User: What chemical problem does a binder face on this YdeI/OmpD-associated family protein from an unclassified Chryseobacterium?

The target sequence is: GVTLKKAAPTKTEIAVPDEFQNVLDLNKKALDIFQNASPSFRKEYINWIMEAKTETTRNKRMEQAIEWISEGKGRNWKYEKKK

The starting 94-residue minibinder is: GDDDDDDDKRRAYRKLRRAIFLIKLAIKVLKRNKDDGDAKSSSDFESILSILEKILTSLKKIAKNGSVDPEEVRKLIKAANSVIKAVKELLKSQ

Here is the predicted structure of the unmutated complex.
């Protein structure tokens, strides 16, 4: 017979672009924080970086992300709560 | 096949620019960590920095010329990736 299985939650795994992974790998503190952060935290940064329309902007966003992540700051840390 | 050589060159050029960015970042990180390290770490940092700067010079020259040979770029990027791996290992040992 079939045993009852609990439904595993669907993993909201966001693929880190290779470029950003390489940047994270050079910044140990940021990498550690990023890996241990919530999926939402990671998704917001990845989306922001990939939204860049030029390579120059994308590179600047990756460098900025490293600084903010190293401080434990999410992508929207400057916005308290706009409601 | 080979209907569009421009596509291969465009992809190589994109990879070239991405490699330049990563190499520049690695150099910046190493210089920062070299200033903080002890004498032994400083010697290793200088050796790797020298290699990175040579690779960077080669990559920039190709990008500036505007004539990109995909095989030449592939070989340089492979070398760059190997040195970046060494950088990552050196930073872990700090």
């Amino acid at each position: 017979g079939v045993t009852l299985k609990k439904a595993a939650p669907t993993k909201t795994e966001i693929a880190v672009p290779d470029e950003f992974q390489n940047v994270l790998d050079l910044n140990k503190k940021a990498l550690d924080i990023f890996q241990n952060a919530s999926p939402s935290f990671r998704k917001e940064y990845i989306n922001w970086i990939m939204e860049a329309k030029t390579e120059t902007t994308r590179n600047k966003r990756m460098e900025q992300a490293i600084e903010w992540i190293s401080e434990g700051k999410g992508r929207n840390w400057k916005y308290e709560k706009k409601k | 096949g080979d209907d569009d050589d421009d596509d291969d060159k465009r992809r190589a050029y994109r990879k070239l620019r991405r490699a330049i960015f990563l190499i520049k970042l690695a150099i910046k990180v190493l210089k920062r960590n070299k200033d903080d390290g002890d004498a032994k770490s400083s010697s290793d940092f200088e050796s790797i920095l020298s290699i990175l700067e040579k690779i960077l010079t080669s990559l920039k020259k190709i990008a500036k010329n505007g004539s990109v040979d995909p095989e030449e770029v592939r070989k340089l990027i492979k070398a760059a990736n190997s040195v970046i791996k060494a950088v990552k290992e050196l930073l872990k040992s700090q």

Expert: The site is helical and mixes acids (Glu19, Asp25, Glu55, Glu63, Glu67) with nonpolar side chains (Val23, Leu26, Met62). A binder has to cover greasy surface while accommodating the charges around it, and this one approaches with its first and third helices. All structures and binding effects here are computed, not measured.

User: The first round changes binder Phe21 to Tyr and Leu25 to Ile, both in helix 1. What happens?

Expert: Phe21 rests against target Asn59, Met62 and Glu63, and Leu25 against target Val23 and Leu26. The variant is predicted to bind more weakly, so the start remains the running best. Tyr21 hydrogen-bonds to Glu63 and the Asn59 backbone, while Ile25 trades its nonpolar partners for Glu63. Lost hydrophobic packing may outweigh the new bonds, though the two replacements cannot be separated.

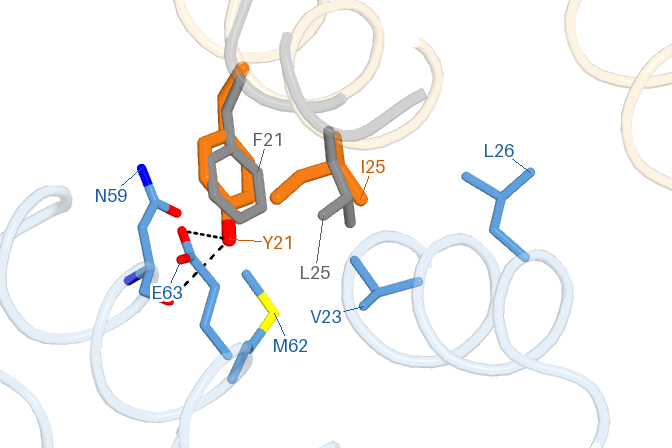
Phe21 to Tyr and Leu25 to Ile, with old side chains gray, new ones orange, and target Val23, Leu26, Asn59, Met62 and Glu63 blue. Throughout, dashed lines are the polar contacts of just the one model drawn; the text follows the consensus of the predictions, so the two can differ.

User: What about binder Leu91 to Glu, in helix 3?

Expert: Leu91 lies against target Leu26. With glutamate, the design is predicted to bind far more weakly, and no reliable pose emerges. A charge probably cannot stand in for a contact between leucines.

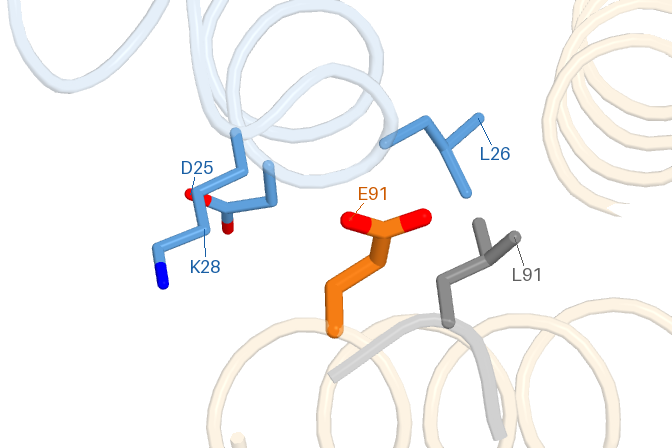
Leu91 to Glu, with target Asp25, Leu26 and Lys28.

User: And binder Lys28 to Met, in helix 1?

Expert: That lysine forms a salt bridge with target Glu63. Much weaker binding is predicted. Methionine finds no lasting partner, which suggests that the positive charge matters.

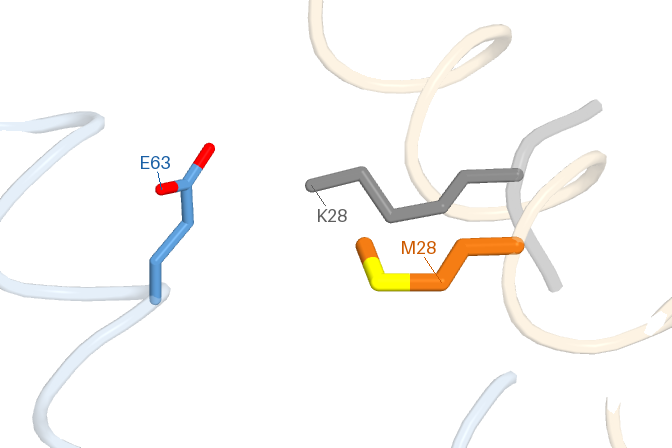
Binder Lys28 to Met, with target Glu63.

User: How does binder Ala26 to Asn fare?

Expert: This helix 1 alanine just grazes target Leu26. The variant is predicted to bind far more weakly and cannot be placed with confidence. There may be too little room for a larger side chain.

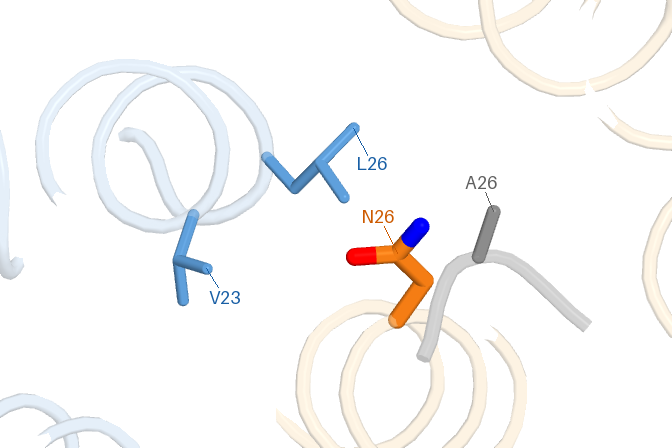
Ala26 to Asn, with target Val23 and Leu26.

User: What does binder Ile84 to Met do?

Expert: Ile84, in helix 3, has no consistent contact with the target. This design is predicted to bind more tightly and becomes the running best. Met84 reaches target Leu26, and binder Leu25 adds contact with target Glu63. The longer, unbranched chain probably reaches nonpolar surface that isoleucine cannot.

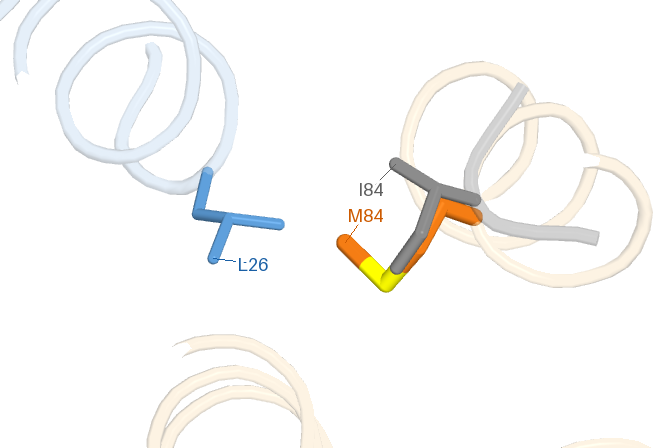
Ile84 to Met, with target Leu26.

User: With Met84 kept, what about binder Arg17 to Tyr and Arg32 to Leu, in helix 1?

Expert: Arg17 forms a salt bridge with target Glu55, while Arg32 has no regular partner. The pair is predicted to bind more weakly. Neither new residue engages the target. Binder Arg18 gains contact with Glu55, but binder Leu25 and Lys28 both lose target Glu63. The missing salt bridges are a plausible cause.

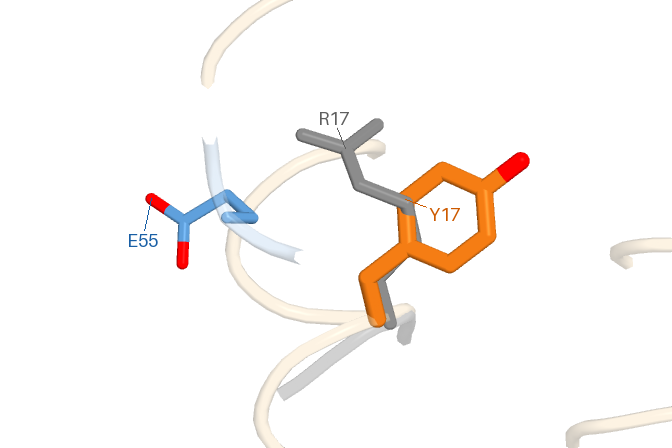
Arg17 to Tyr, with target Glu55.

User: And binder Ala26 to Arg?

Expert: In the running best, Ala26 nestles against target Leu26. Predicted binding is far weaker, with no dependable pose. Although the site is acidic, arginine is probably too bulky here.

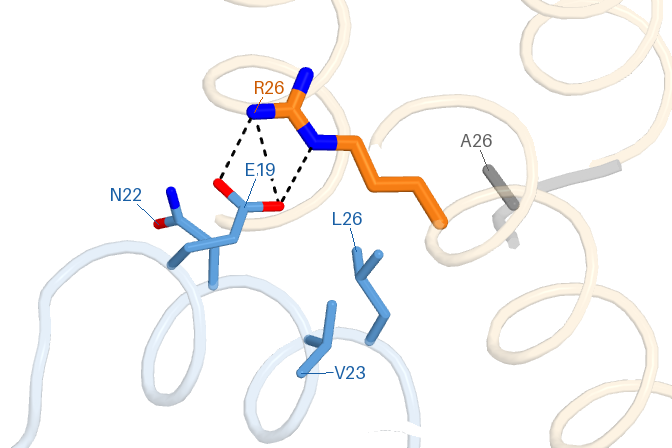
Ala26 to Arg, with target Glu19, Asn22, Val23 and Leu26.

User: What does binder Arg17 to Tyr do alone?

Expert: It replaces the partner of target Glu55, and the design is predicted to bind more weakly. Tyr17 stays unengaged, binder Arg18 again meets Glu55, and binder Leu25 loses target Glu63. This replacement is therefore unfavorable by itself, probably because tyrosine cannot pair charges.

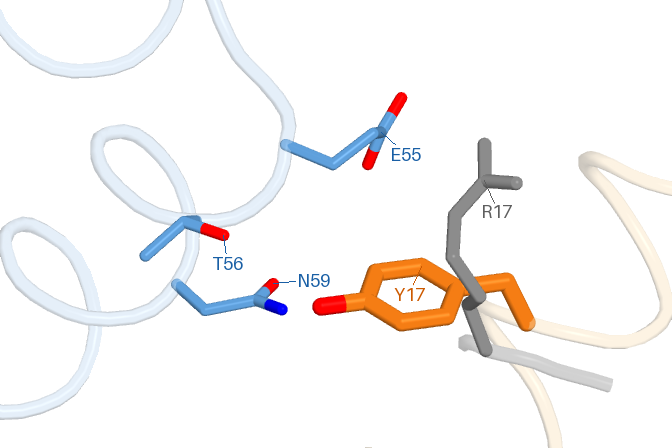
Arg17 to Tyr, with target Glu55, Thr56 and Asn59.

User: How about binder Leu91 to Ser?

Expert: Serine takes the place of the leucine touching target Leu26. The result is predicted to bind much more weakly, and its placement is uncertain. Serine seems too small and polar to cover that surface.

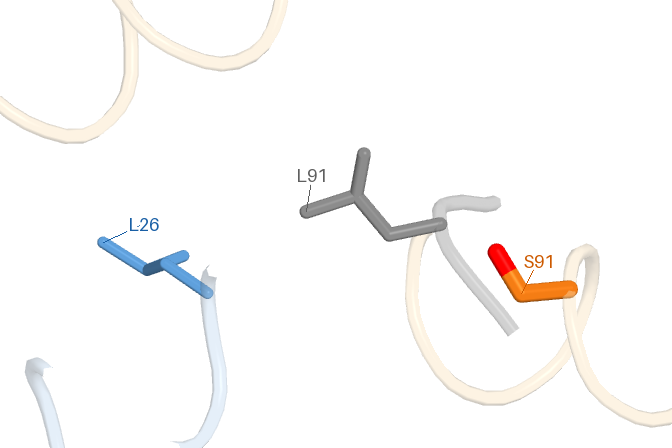
Leu91 to Ser, overlaid on the earlier design's pose, with target Leu26.

User: What comes of binder Val29 to Met with Lys92 to Gln?

Expert: Val29, in helix 1, only brushes target Leu26, and Lys92, in helix 3, scarcely reaches target Lys28. The combination is predicted to bind more tightly and is the new running best. Met29 lightly touches target Leu26 and Glu67, Gln92 hydrogen-bonds to the backbone of target Asp25, and binder Leu22 gains packing against Leu26. The new bond and the removal of a positive charge near a target lysine may both help, but neither replacement is tested alone.

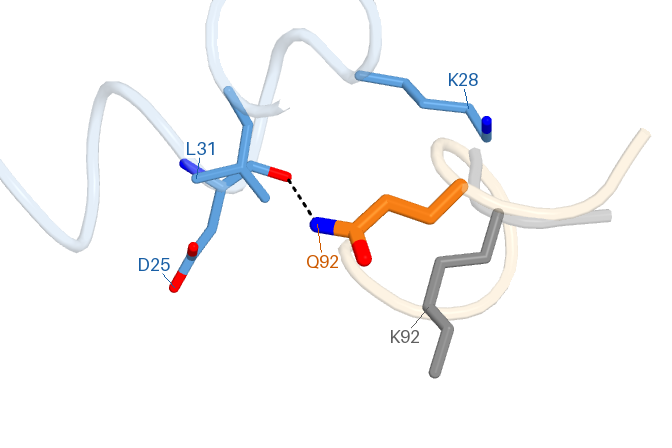
Lys92 to Gln, with target Asp25, Lys28 and Leu31.

User: Carrying those forward, what about binder Arg18 to Tyr?

Expert: Arg18, in helix 1, forms a salt bridge with target Glu19 but sits near the like charge of target Arg58. The variant is predicted to bind about as tightly, so the running best stands. Tyr18 lies against Glu19 and hydrogen-bonds to its backbone and to target Asn22. These bonds and reduced repulsion may offset the lost bridge.

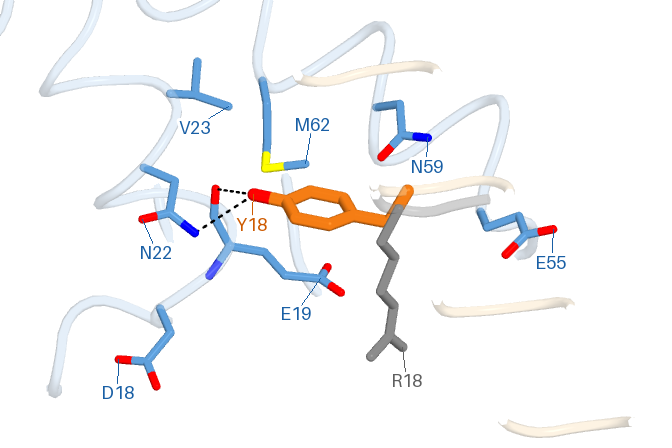
Arg18 to Tyr, with target residues including Glu19, Asn22 and Val23.

User: And binder Leu91 to Gln?

Expert: Leu91 still leans on target Leu26. With glutamine, the binder is predicted to bind far more weakly. Gln91 holds no stable contact, and neighboring Gln92 loses its bond to target Asp25. Since glutamate, serine and glutamine all fare poorly, the position appears to need nonpolar character.

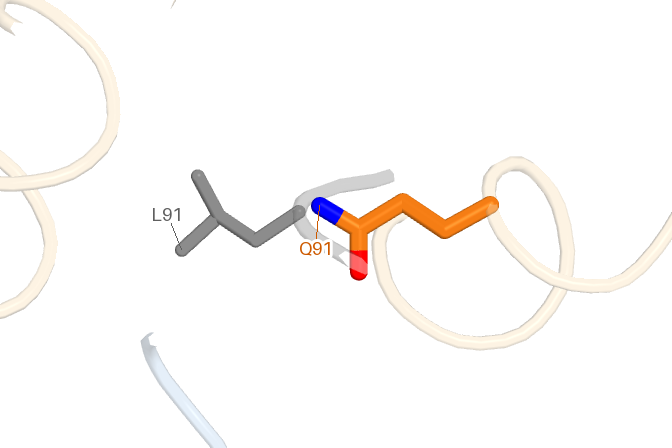
Leu91 to Gln, with the old binder overlaid on the new pose and no target residue near enough to draw.

User: What happens with binder Phe21 to Lys?

Expert: The ring now covers target Val23, Asn59 and Met62. The prediction is for much weaker binding, without a trustworthy pose. A flexible, charged chain is probably a poor substitute for a broad hydrophobic face.

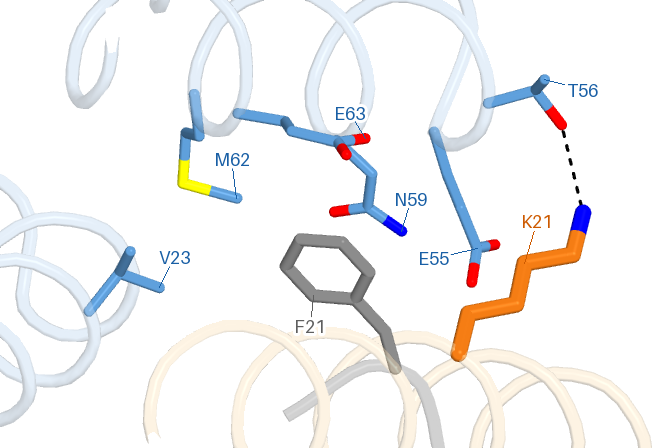
Phe21 to Lys, with target residues including Val23, Asn59 and Met62.

User: How about binder Arg17 to Ala with Met84 to Phe?

Expert: Arg17 pairs with target Glu55, and Met84 touches target Leu26. This variant is predicted to bind more weakly. Ala17 has no partner, Phe84 meets target Asn22 and Leu26, and binder Leu22 loses Leu26. The broken salt bridge could explain this, as in earlier rounds, so the effect of phenylalanine remains unclear.

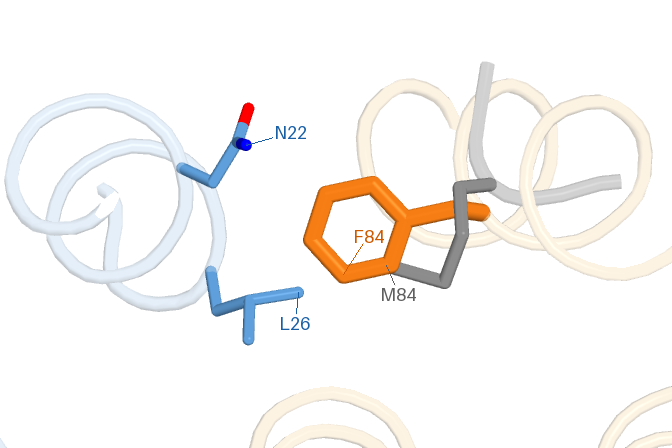
Met84 to Phe, with target Asn22 and Leu26.

User: And binder Asp6 to Glu?

Expert: Asp6, early in helix 1, makes no sustained target contact. Predicted binding is essentially unchanged, and the replacement is not kept. Glu6 is equally unengaged and has the same charge, which likely explains the result.

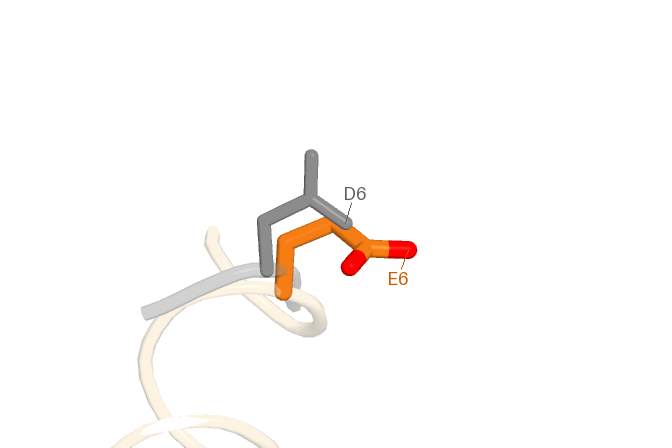
Asp6 to Glu, with no target residue near enough to draw.

User: What does binder Ala26 to Tyr do?

Expert: The alanine's methyl group sits against target Leu26. With tyrosine, the design is predicted to bind far more weakly. Tyr26 hydrogen-bonds to target Asn22 and touches target Val23, but the pose shifts. Binder Arg17 loses its salt bridge, while binder Arg18 and Phe21 give up packing against target Glu19 and Val23, respectively, and meet target Glu55. As with asparagine and arginine, extra bulk probably disrupts a close fit.

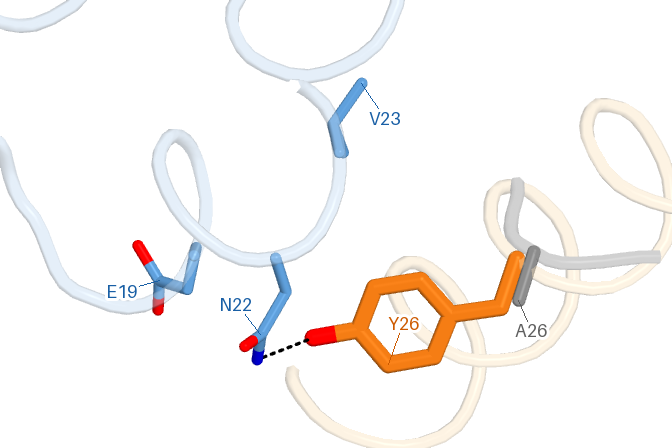
Ala26 to Tyr, with the old binder overlaid on the new pose, and target Glu19, Asn22 and Val23.

User: What about binder Leu22 to Ala with Arg32 to Val?

Expert: Leu22, in helix 1, contacts target Asn22, Val23 and Leu26, and Arg32 now forms a salt bridge with target Glu67. The pair is predicted to bind much more weakly. Ala22 hardly reaches Leu26 and Val32 is unengaged, although binder Leu25 picks up target Ile66. Lost packing, lost charge pairing or both could be responsible.

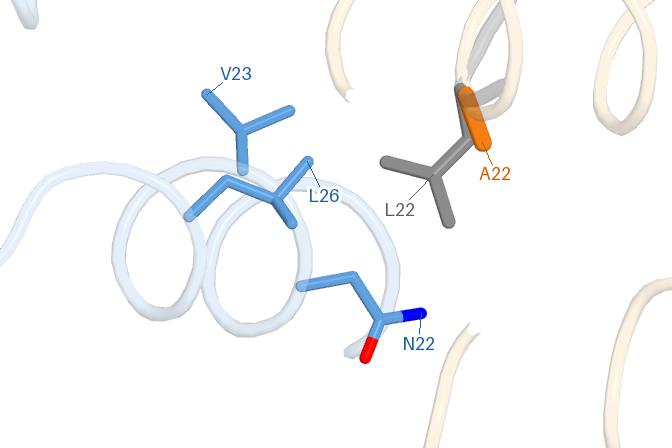
Leu22 to Ala, with target Asn22, Val23 and Leu26.

User: And binder Lys28 to Pro with Gln92 to Glu?

Expert: That lysine pairs with target Glu63, and Gln92 bonds to the backbone of target Asp25. Far weaker binding is predicted. Neither new residue holds a contact, binder Leu25 loses target Leu26, and binder Arg32 loses target Glu67. Proline may distort the helix as well as removing a charge, and glutamate cannot donate glutamine's hydrogen bond, but their shares are unknown.

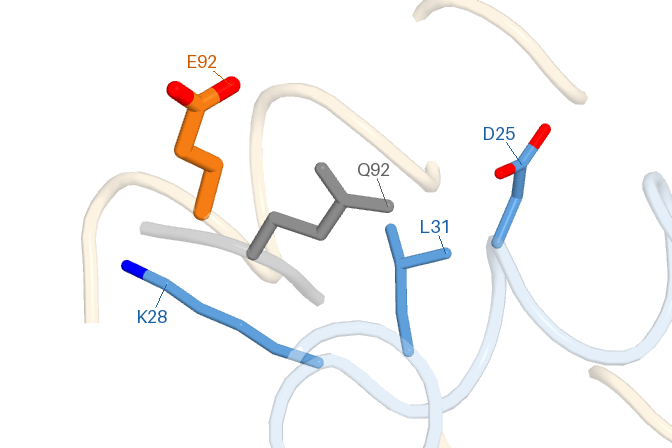
Gln92 to Glu, with target Asp25, Lys28 and Leu31.

User: Which design is best overall?

Expert: It combines Ile84 to Met, Val29 to Met and Lys92 to Gln. It is predicted to bind far more tightly than the start, with a confidently modelled interface.

Its sequence is: GDDDDDDDKRRAYRKLRRAIFLIKLAIKMLKRNKDDGDAKSSSDFESILSILEKILTSLKKIAKNGSVDPEEVRKLIKAANSVMKAVKELLQSQ

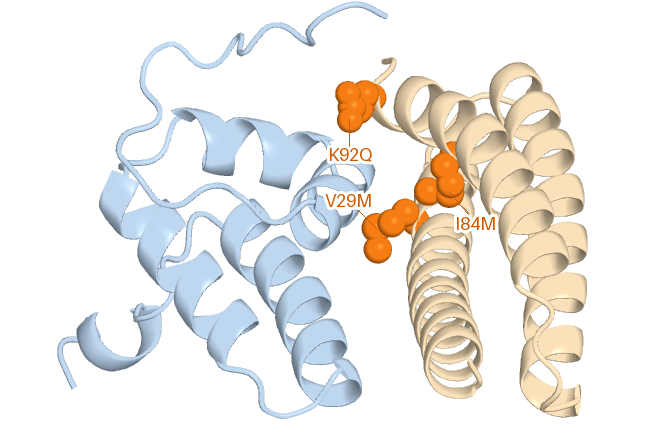
The whole final complex, with the target pale blue, the binder pale orange and side chains that differ from the start as orange spheres.

User: What does this target want from a binder?

Expert: The predictions favor nonpolar cover over target Val23, Leu26 and Met62, supplied by binder Phe21, Leu22, Leu25, Met84 and Leu91, with a small Ala26 allowing close approach. Around that patch, they favor positive side chains facing acids: binder Arg17, Lys28 and Arg32 pair with target Glu55, Glu63 and Glu67, respectively. Binder Lys88, never varied, pairs with target Asp25, whose backbone bonds to the neutral binder Gln92. Binder position 18 accepts arginine or tyrosine beside target Glu19.

On the binder, the predictions argue against enlarging Ala26, making Leu91 polar, putting lysine in place of Phe21, or removing the charge of Arg17 or Lys28. Paired replacements also suggest caution about shrinking Leu22 or placing proline in the contact helix.